Engineer: The surface this nanobody covers is a patch of strands, loops and a stretch of helix on a SnoaL-like domain-containing protein from Actinomycetes.

The target sequence is: MLTPEIIAAREQVLAAHLDGESAKDVDAVLATFGGEPAYDLVSAGKTVRGSDDVRKFLQTFFDSMGPNTHIGEAFYHGDDATAVEVLTVFPDGFDGQQTGQVVEVRSMGVFLFDGAEMHTEKLYADVTPLVPFMPWLLDD

The starting nanobody is: QVQLQESGGGLVQAGGSLRLSCAASGSIRGYFLLTWYRQAPGKQREWVATMDGSDIKQYASSVEGRFTLSRDNAKNTVYLQMNSLKPEDTAVYYCNLFVTSDSYWGQGTQVTVSS

This is the structural model for those sequences.
Amino acid sequence: MLTPEIIAAREQVLAAHLDGESAKDVDAVLATFGGEPAYDLVSAGKTVRGSDDVRKFLQTFFDSMGPNTHIGEAFYHGDDATAVEVLTVFPDGFDGQQTGQVVEVRSMGVFLFDGAEMHTEKLYADVTPLVPFMPWLLDD
Amino acid sequence: QVQLQESGGGLVQAGGSLRLSCAASGSIRGYFLLTWYRQAPGKQREWVATMDGSDIKQYASSVEGRFTLSRDNAKNTVYLQMNSLKPEDTAVYYCNLFVTSDSYWGQGTQVTVSS
């Protein structure tokens, strides 16, 4: 049941999650999951499950990108999930090629919860820039 | 509308220190990202350092360990402490404030490091 207390607890989890991603801190991100983590890369039709595989995914994800910050712009709370409009800002281009150009990428994260315990992030994003680092995204 | 005022530039000998300030003219509520860039004559603008609203800080490898971001929330000001300055740090330093798809730039402050 969605209560103000559960909403507040979810928002604390999500703030820590986005901050961990902005800091490229795999341990901090993993700590925001309340059990076996999962990333559902919806646009690619791929899922990464379990602490070991999610850790490897996150490390590759963070290594593939230049400096960036993830900003939650809007939150939509439901009983079993919170959807977040995410703006990711790259102050030095997507891959840090030292151009000094600001790049903005918008995505949607749908975060699945049991109460206030997050277990899955469904990522609705263009994953094309990740393919050179994660060629398995193209596998049939 | 946000206006940014940069200050703290100047001439300094190699090994010295300067503190740059970037003060915002209005209240910033919600999400923000403050970034320092620099541009030397004849070179492309380069990213120096970024601080977000949660105080997560990131630095270019050329300045990491020597430059430190901080802020004073009462003054809506972000600082760049620059230590162990090298002649290669000579540039015009610009702050950029990003607020929810809007981007604001200061006019720049000159930093000159003599050998």

How should I read the comparisons?

Analyst: Every structure and outcome here is a computed prediction, plausible but unconfirmed by experiment. Numbering runs sequentially along each chain, without an antibody scheme. Each variant is built on the incumbent, the best design so far, and compared with it.

Engineer: Take Y to K at position 31, in the binder's CDR1. The tyrosine rests against the target's I71.

Analyst: The predicted effect is neutral, so Y31 stays. Lysine also reaches I71, and its long aliphatic stem probably substitutes for the ring.

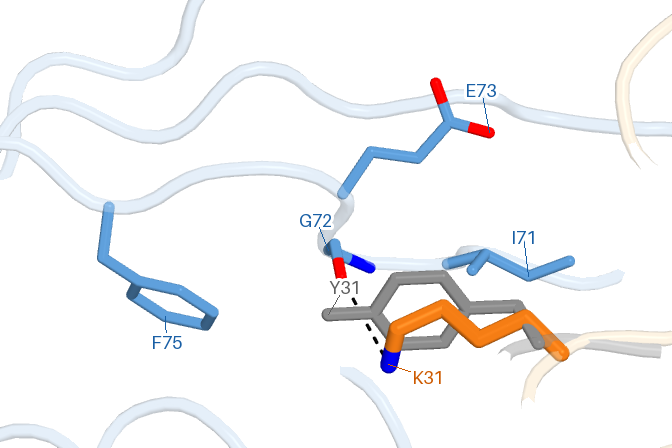
Y to K at position 31 near the target's I71 and G72, with the old side chain gray, the new one orange and target residues blue. These views use one predicted model apiece and draw its polar contacts as dashes; the text follows the consensus of the predictions, so the two can differ.

Engineer: What about T to Q at position 50, in CDR2, with S to Q at position 101, in CDR3? T50 touches the target's P91, and S101 hydrogen-bonds to its R106.

Analyst: That variant ranks lower. Q50 trades the P91 contact for a hydrogen bond to the target's T69, while Q101 only grazes R106. The binder's I56 and Q58 also shift their contacts. Longer side chains may crowd these sites, though either mutation could be responsible.

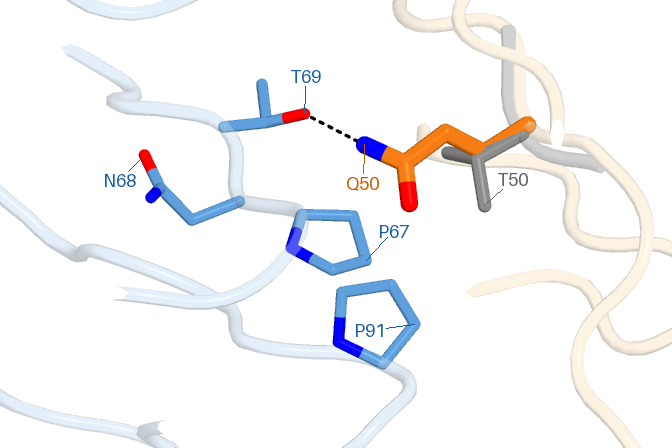
T to Q at position 50, with the target's T69 and P91.

Engineer: Consider D to N at position 52 and G to Y at position 53, both in CDR2. D52 lies against the target's T69, and G53 has no lasting contact.

Analyst: This is a large predicted gain, and the variant becomes the incumbent. N52 keeps the T69 contact and adds a hydrogen bond to it, while Y53 bonds to the backbone of the target's H70. Removing a negative charge near the target's D19 may also help. The mutations arrive together, so neither gets sole credit.

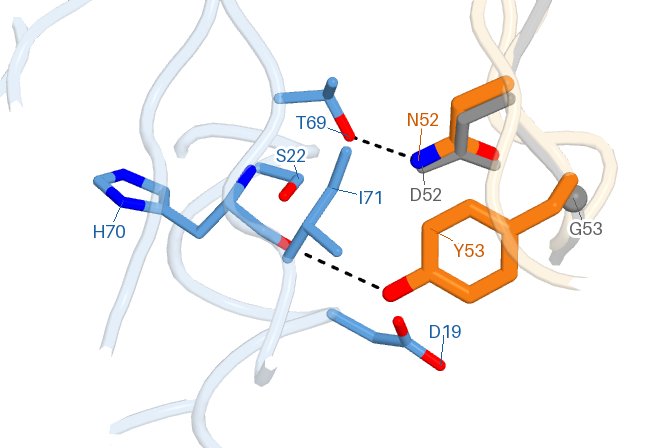
D to N at position 52 and G to Y at position 53, with the target's D19, T69 and H70.

Engineer: Suppose we combine Y to A at position 31 with Q to N at position 58, in CDR2. In the incumbent, Y31 touches the target's I71 and bonds to the G72 backbone. Q58 touches its P67 and bonds to the N68 backbone.

Analyst: The predicted effect is strongly negative, and the binder has no reliable placement. Both side chains get shorter and may fall short of their partners, but this pair cannot show which matters.

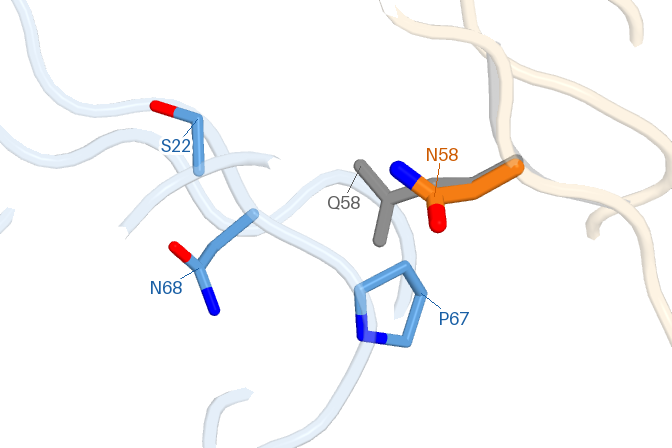
Q to N at position 58, overlaid on the incumbent's pose, with the target's P67 and N68.

Engineer: How about L to F at position 33, in CDR1, plus N to H at position 96, in CDR3? L33 nestles among the target's T69, V89 and P91, while N96 just brushes its V102.

Analyst: It ranks far lower. F33 meets the same residues, and H96 still only brushes V102, so the contacts don't explain the drop. A rigid ring may be too bulky at one of these sites.

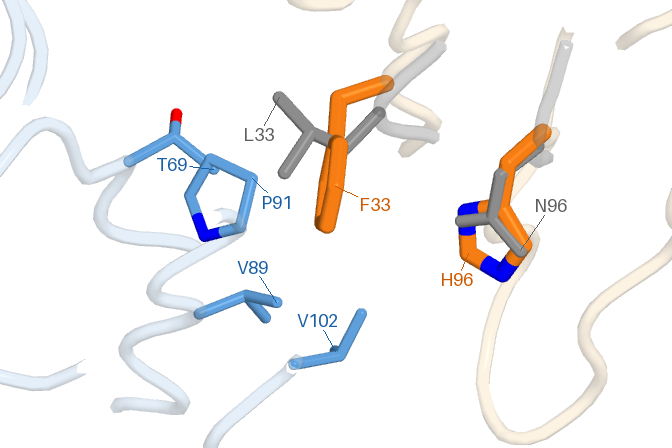
L to F at position 33 and N to H at position 96, with the target's T69, V89, P91 and V102.

Engineer: And N to L at position 52 by itself? The asparagine touches the target's T69 and hydrogen-bonds to it.

Analyst: That is expected to hurt badly, and no dependable binding pose emerges. Leucine is similar in size but its side chain cannot hydrogen-bond, which suggests this spot needs a polar partner for the threonine.

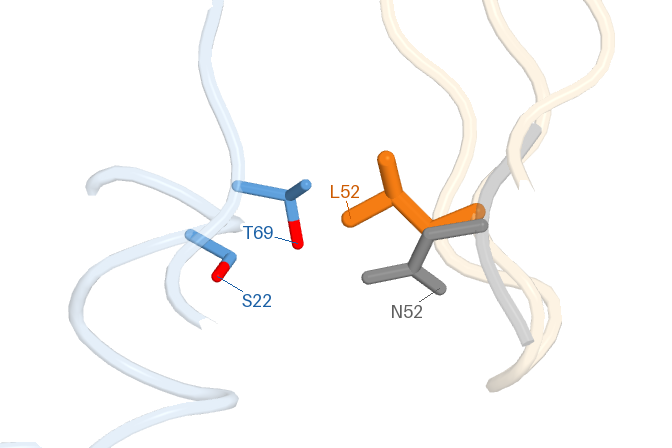
N to L at position 52, with the target's S22 and T69.

Engineer: Pair N to L at position 52, the T69 partner, with F to M at position 98, in CDR3. F98 covers the target's L87, V89, V102 and E104.

Analyst: The result is a large predicted loss, again with an uncertain pose. L52 does that alone, so we learn little about methionine beyond its failure to compensate.

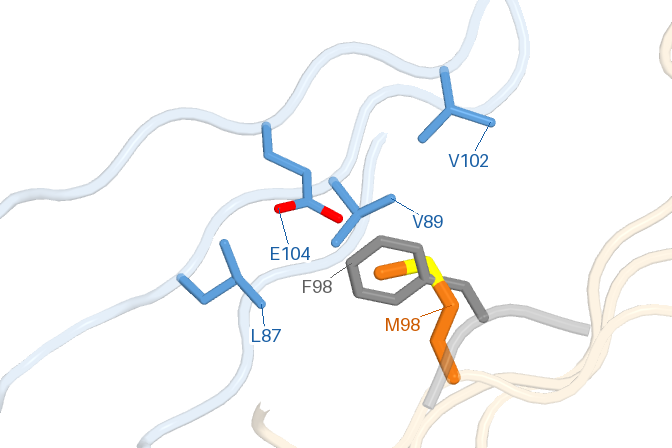
F to M at position 98, with the target's L87, V89, V102 and E104.

Engineer: What happens with T to V at position 50 and F to Y at position 98? T50 contacts the target's P91, and F98 sits on the patch around its L87 and V89.

Analyst: The predicted effect is negative. V50 still touches P91. Y98 gains a hydrogen bond to the target's E104 but loses L87. The new hydroxyl may draw the ring away from that nonpolar residue, or the hydroxyl lost from position 50 may matter.

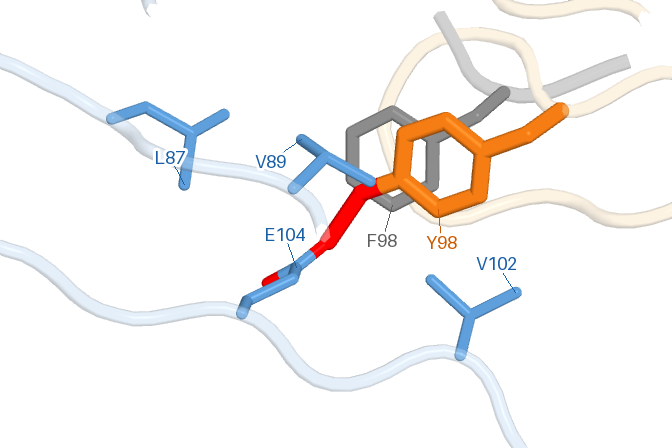
F to Y at position 98, with the target's L87, V89, V102 and E104.

Engineer: Take N to R at position 52 with I to D at position 56, also in CDR2. N52 bonds to the target's T69, and I56 leans on its helix at D19, S22 and A23.

Analyst: This variant ranks much lower, and its position on the target is unresolved. Arginine may be too long for the space beside T69, and aspartate would replace a nonpolar contact with a like charge next to D19. Either could be enough.

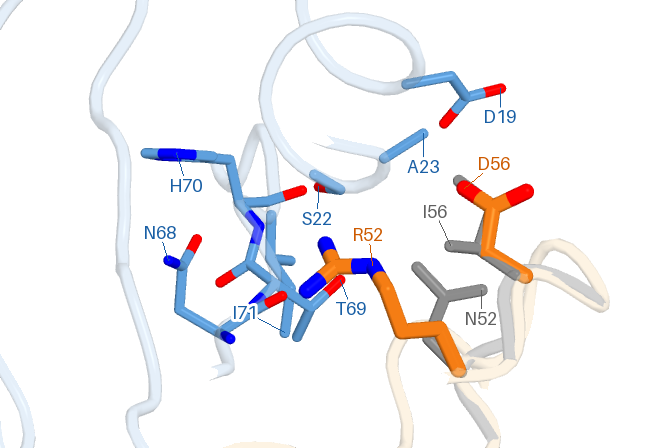
N to R at position 52 and I to D at position 56, overlaid on the incumbent's pose, with the target's D19, S22, A23 and T69.

Engineer: What does Y to R at position 53 do? The tyrosine bonds to the backbone of the target's H70.

Analyst: The ranking hardly moves, and Y53 stays. R53 makes no persistent contact, while the binder's S101 picks up a bond to the target's E104. The H70 bond looks dispensable, which hints that N52 matters more in the earlier pair, although replacing glycine may itself count.

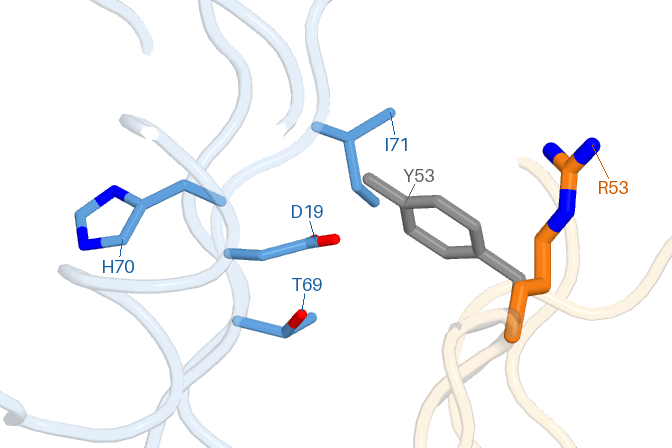
Y to R at position 53, with the target's D19, H70 and I71.

Engineer: Consider S to M at position 54, in CDR2, with F to L at position 98. S54 hydrogen-bonds to the target's D19, and F98 spans its L87, V89, V102 and E104.

Analyst: A large loss is predicted, with no trustworthy pose. Methionine cannot replace the hydroxyl's bond to D19, which is a plausible cause, but the leucine's share is unknown.

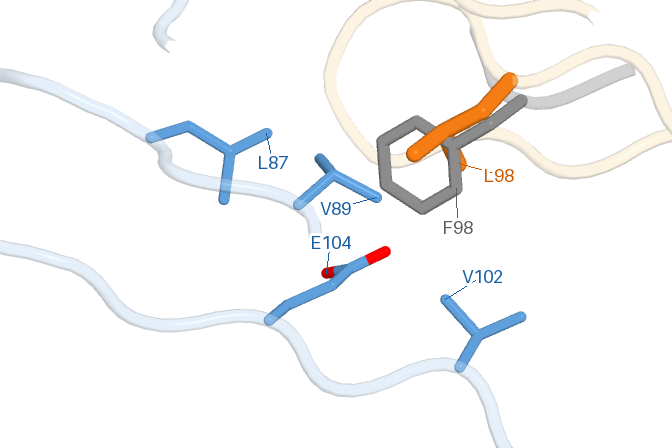
F to L at position 98, with the target's L87, V89, V102 and E104.

Engineer: And S to Y at position 54 with T to P at position 100, in CDR3? S54 has that bond to the target's D19, while T100 only skims its E73.

Analyst: The pair is expected to hurt greatly, and the binder finds no settled placement. Tyrosine carries its hydroxyl much farther out, perhaps beyond D19, and proline could distort CDR3.

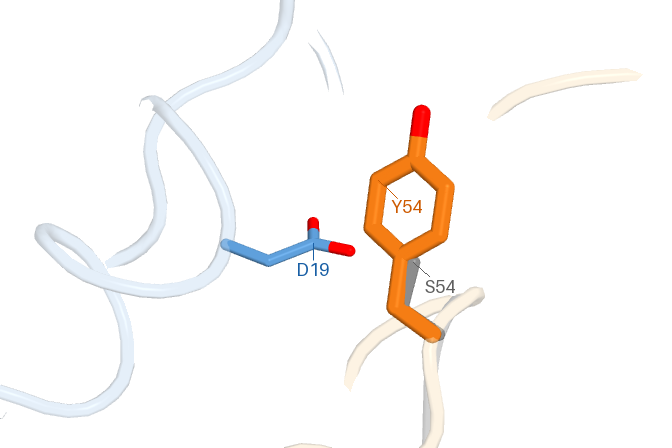
S to Y at position 54, with the target's D19.

Engineer: Suppose we make Y to L at position 31 and F to V at position 98. Y31 meets the target's I71 and G72 backbone, and F98 covers the patch from its L87 to E104.

Analyst: They rank about level with the incumbent, which stands. L31 keeps I71 without the backbone bond, and V98 touches only V89. Neither ring appears essential, so a nonpolar contact at each site may suffice. That also makes M54 the likelier cause of the loss seen alongside L98.

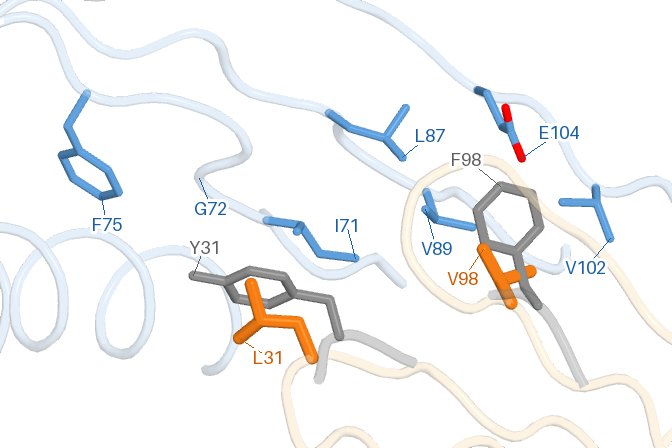
Y to L at position 31 and F to V at position 98, with the target's I71, L87, V89 and V102.

Engineer: What about L to A at position 33 alone? The leucine contacts the target's T69, V89 and P91.

Analyst: The predicted effect is sharply negative, and the pose becomes unreliable. Alanine probably leaves a cavity in the middle of the interface. Together with the phenylalanine variant, this suggests that leucine's size suits the space.

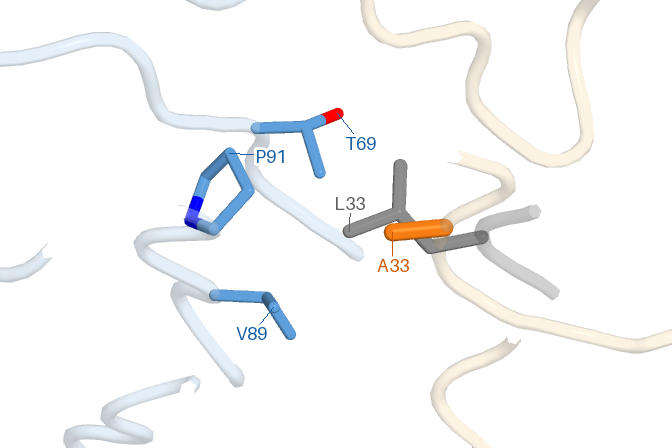
L to A at position 33, with the target's T69, V89 and P91.

Engineer: Combine Y to R at position 31 with I to D at position 56. Y31 engages the target's I71 and G72, and I56 lies on its D19, S22 and A23.

Analyst: That ranks far lower and lacks a credible pose. Position 31 tolerates lysine, and D56 appears in another large predicted loss, so suspicion falls on the aspartate near D19. No variant isolates it, however.

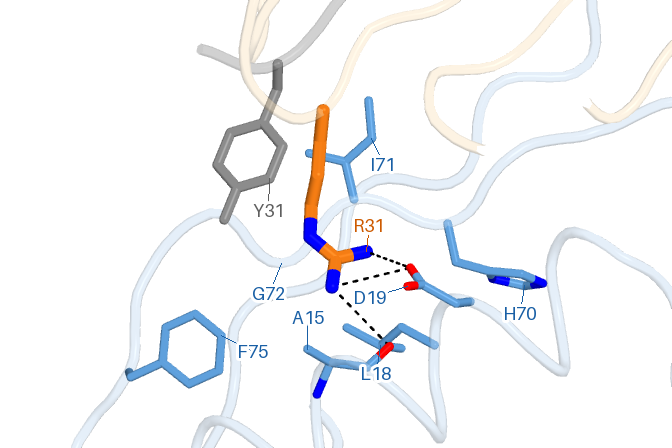
Y to R at position 31, with the target's D19, I71 and G72.

Engineer: How does S to Q at position 103 fare, in CDR3? The serine makes no regular contact with the target.

Analyst: It is a predicted gain, and this variant takes over as the incumbent, keeping N52 and Y53. Q103 rests against the target's V102. The longer side chain seems to bridge a gap that serine cannot, extending the interface at its edge.

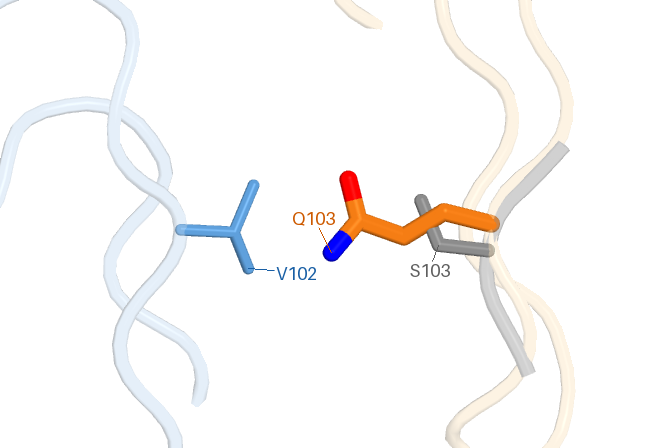
S to Q at position 103, with the target's V102.

Engineer: Take Y to W at position 31 with T to V at position 35, both in CDR1. Y31 touches the target's I71, and T35 makes only glancing contact with its P91.

Analyst: The variant ranks much lower. W31 spreads over the target's A15, L18, I71, G72 and F75, while V35 remains marginal at P91. New contacts form elsewhere too, but the binder's N52 loses its T69 bond, T50 loses P91 and I56 loses S22. The larger ring may lever CDR2 out of place, though V35 could contribute.

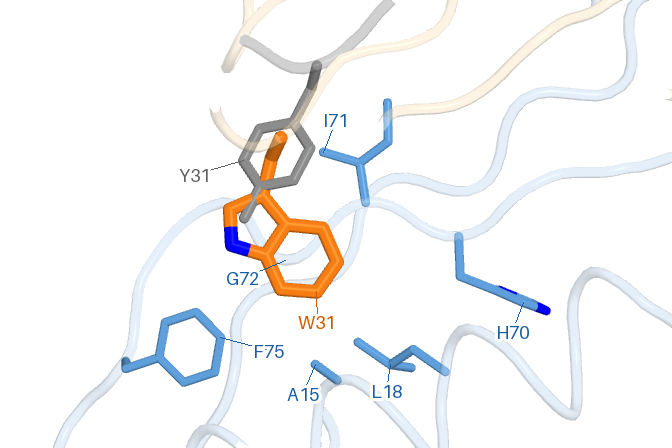
Y to W at position 31, with the target's A15, L18, I71, G72 and F75.

Engineer: And Q to N at position 58 on its own? The glutamine touches the target's P67 and bonds to the N68 backbone.

Analyst: That brings a large predicted loss. N58 keeps P67 but, one methylene shorter, apparently cannot reach N68. The binder's F98 loses L87 and Q103 loses V102, and new contacts from Y37 and Y53 don't compensate. This mutation could also account for the earlier loss alongside A31.

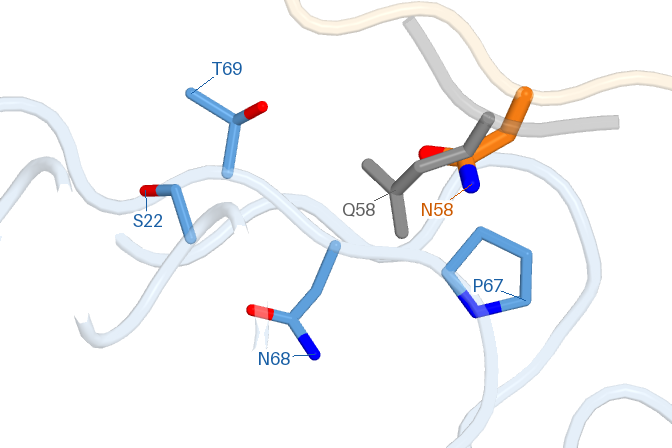
Q to N at position 58, with the target's P67 and N68.

Engineer: Which design comes out best overall?

Analyst: The one with D to N at position 52, G to Y at position 53 and S to Q at position 103. It ranks far higher than the start, and its interface is predicted with confidence.

Its sequence is: QVQLQESGGGLVQAGGSLRLSCAASGSIRGYFLLTWYRQAPGKQREWVATMNYSDIKQYASSVEGRFTLSRDNAKNTVYLQMNSLKPEDTAVYYCNLFVTSDQYWGQGTQVTVSS

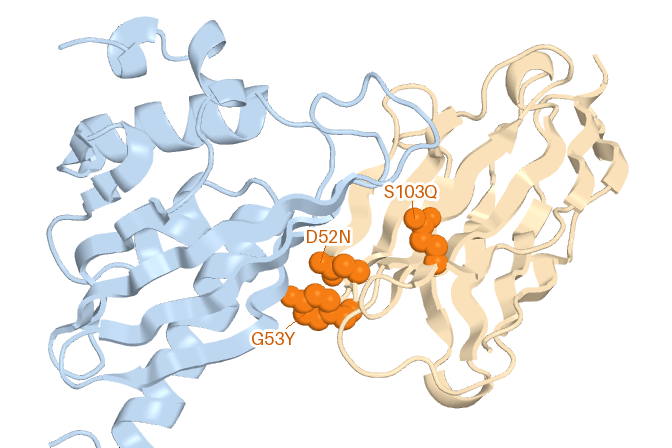
The final complex, with the target pale blue, the binder pale orange and side chains that differ from the start as orange spheres.

Engineer: So what does this target want from a binder?

Analyst: The predictions favor a nonpolar center bordered by hydrogen bonds of the right reach. The binder's L33 fills the space by the target's T69 and V89. In CDR2, they favor asparagine at 52 for the target's T69 and glutamine at 58 for its N68 backbone. Serine at 54 and isoleucine at 56 seem to suit the helix around D19, though that evidence comes from paired mutations.

In CDR3, glutamine at 103 is favored for reaching the target's V102, and S101 bonds to its E104 and R106. The binder's framework residues Y37 and W47 hold the loop around P91, but no variant probes them. Positions 31, 53 and 98 look more forgiving, provided 31 can reach the target's I71 and 98 offers a nonpolar surface to its V89.

The predictions argue against alanine at 33, leucine at 52 and asparagine at 58. Less certainly, they disfavor negative charge at 56 and extra bulk at 31, 33 or 54, and they give no reason to enlarge one contact at the cost of the CDR2 hydrogen bonds.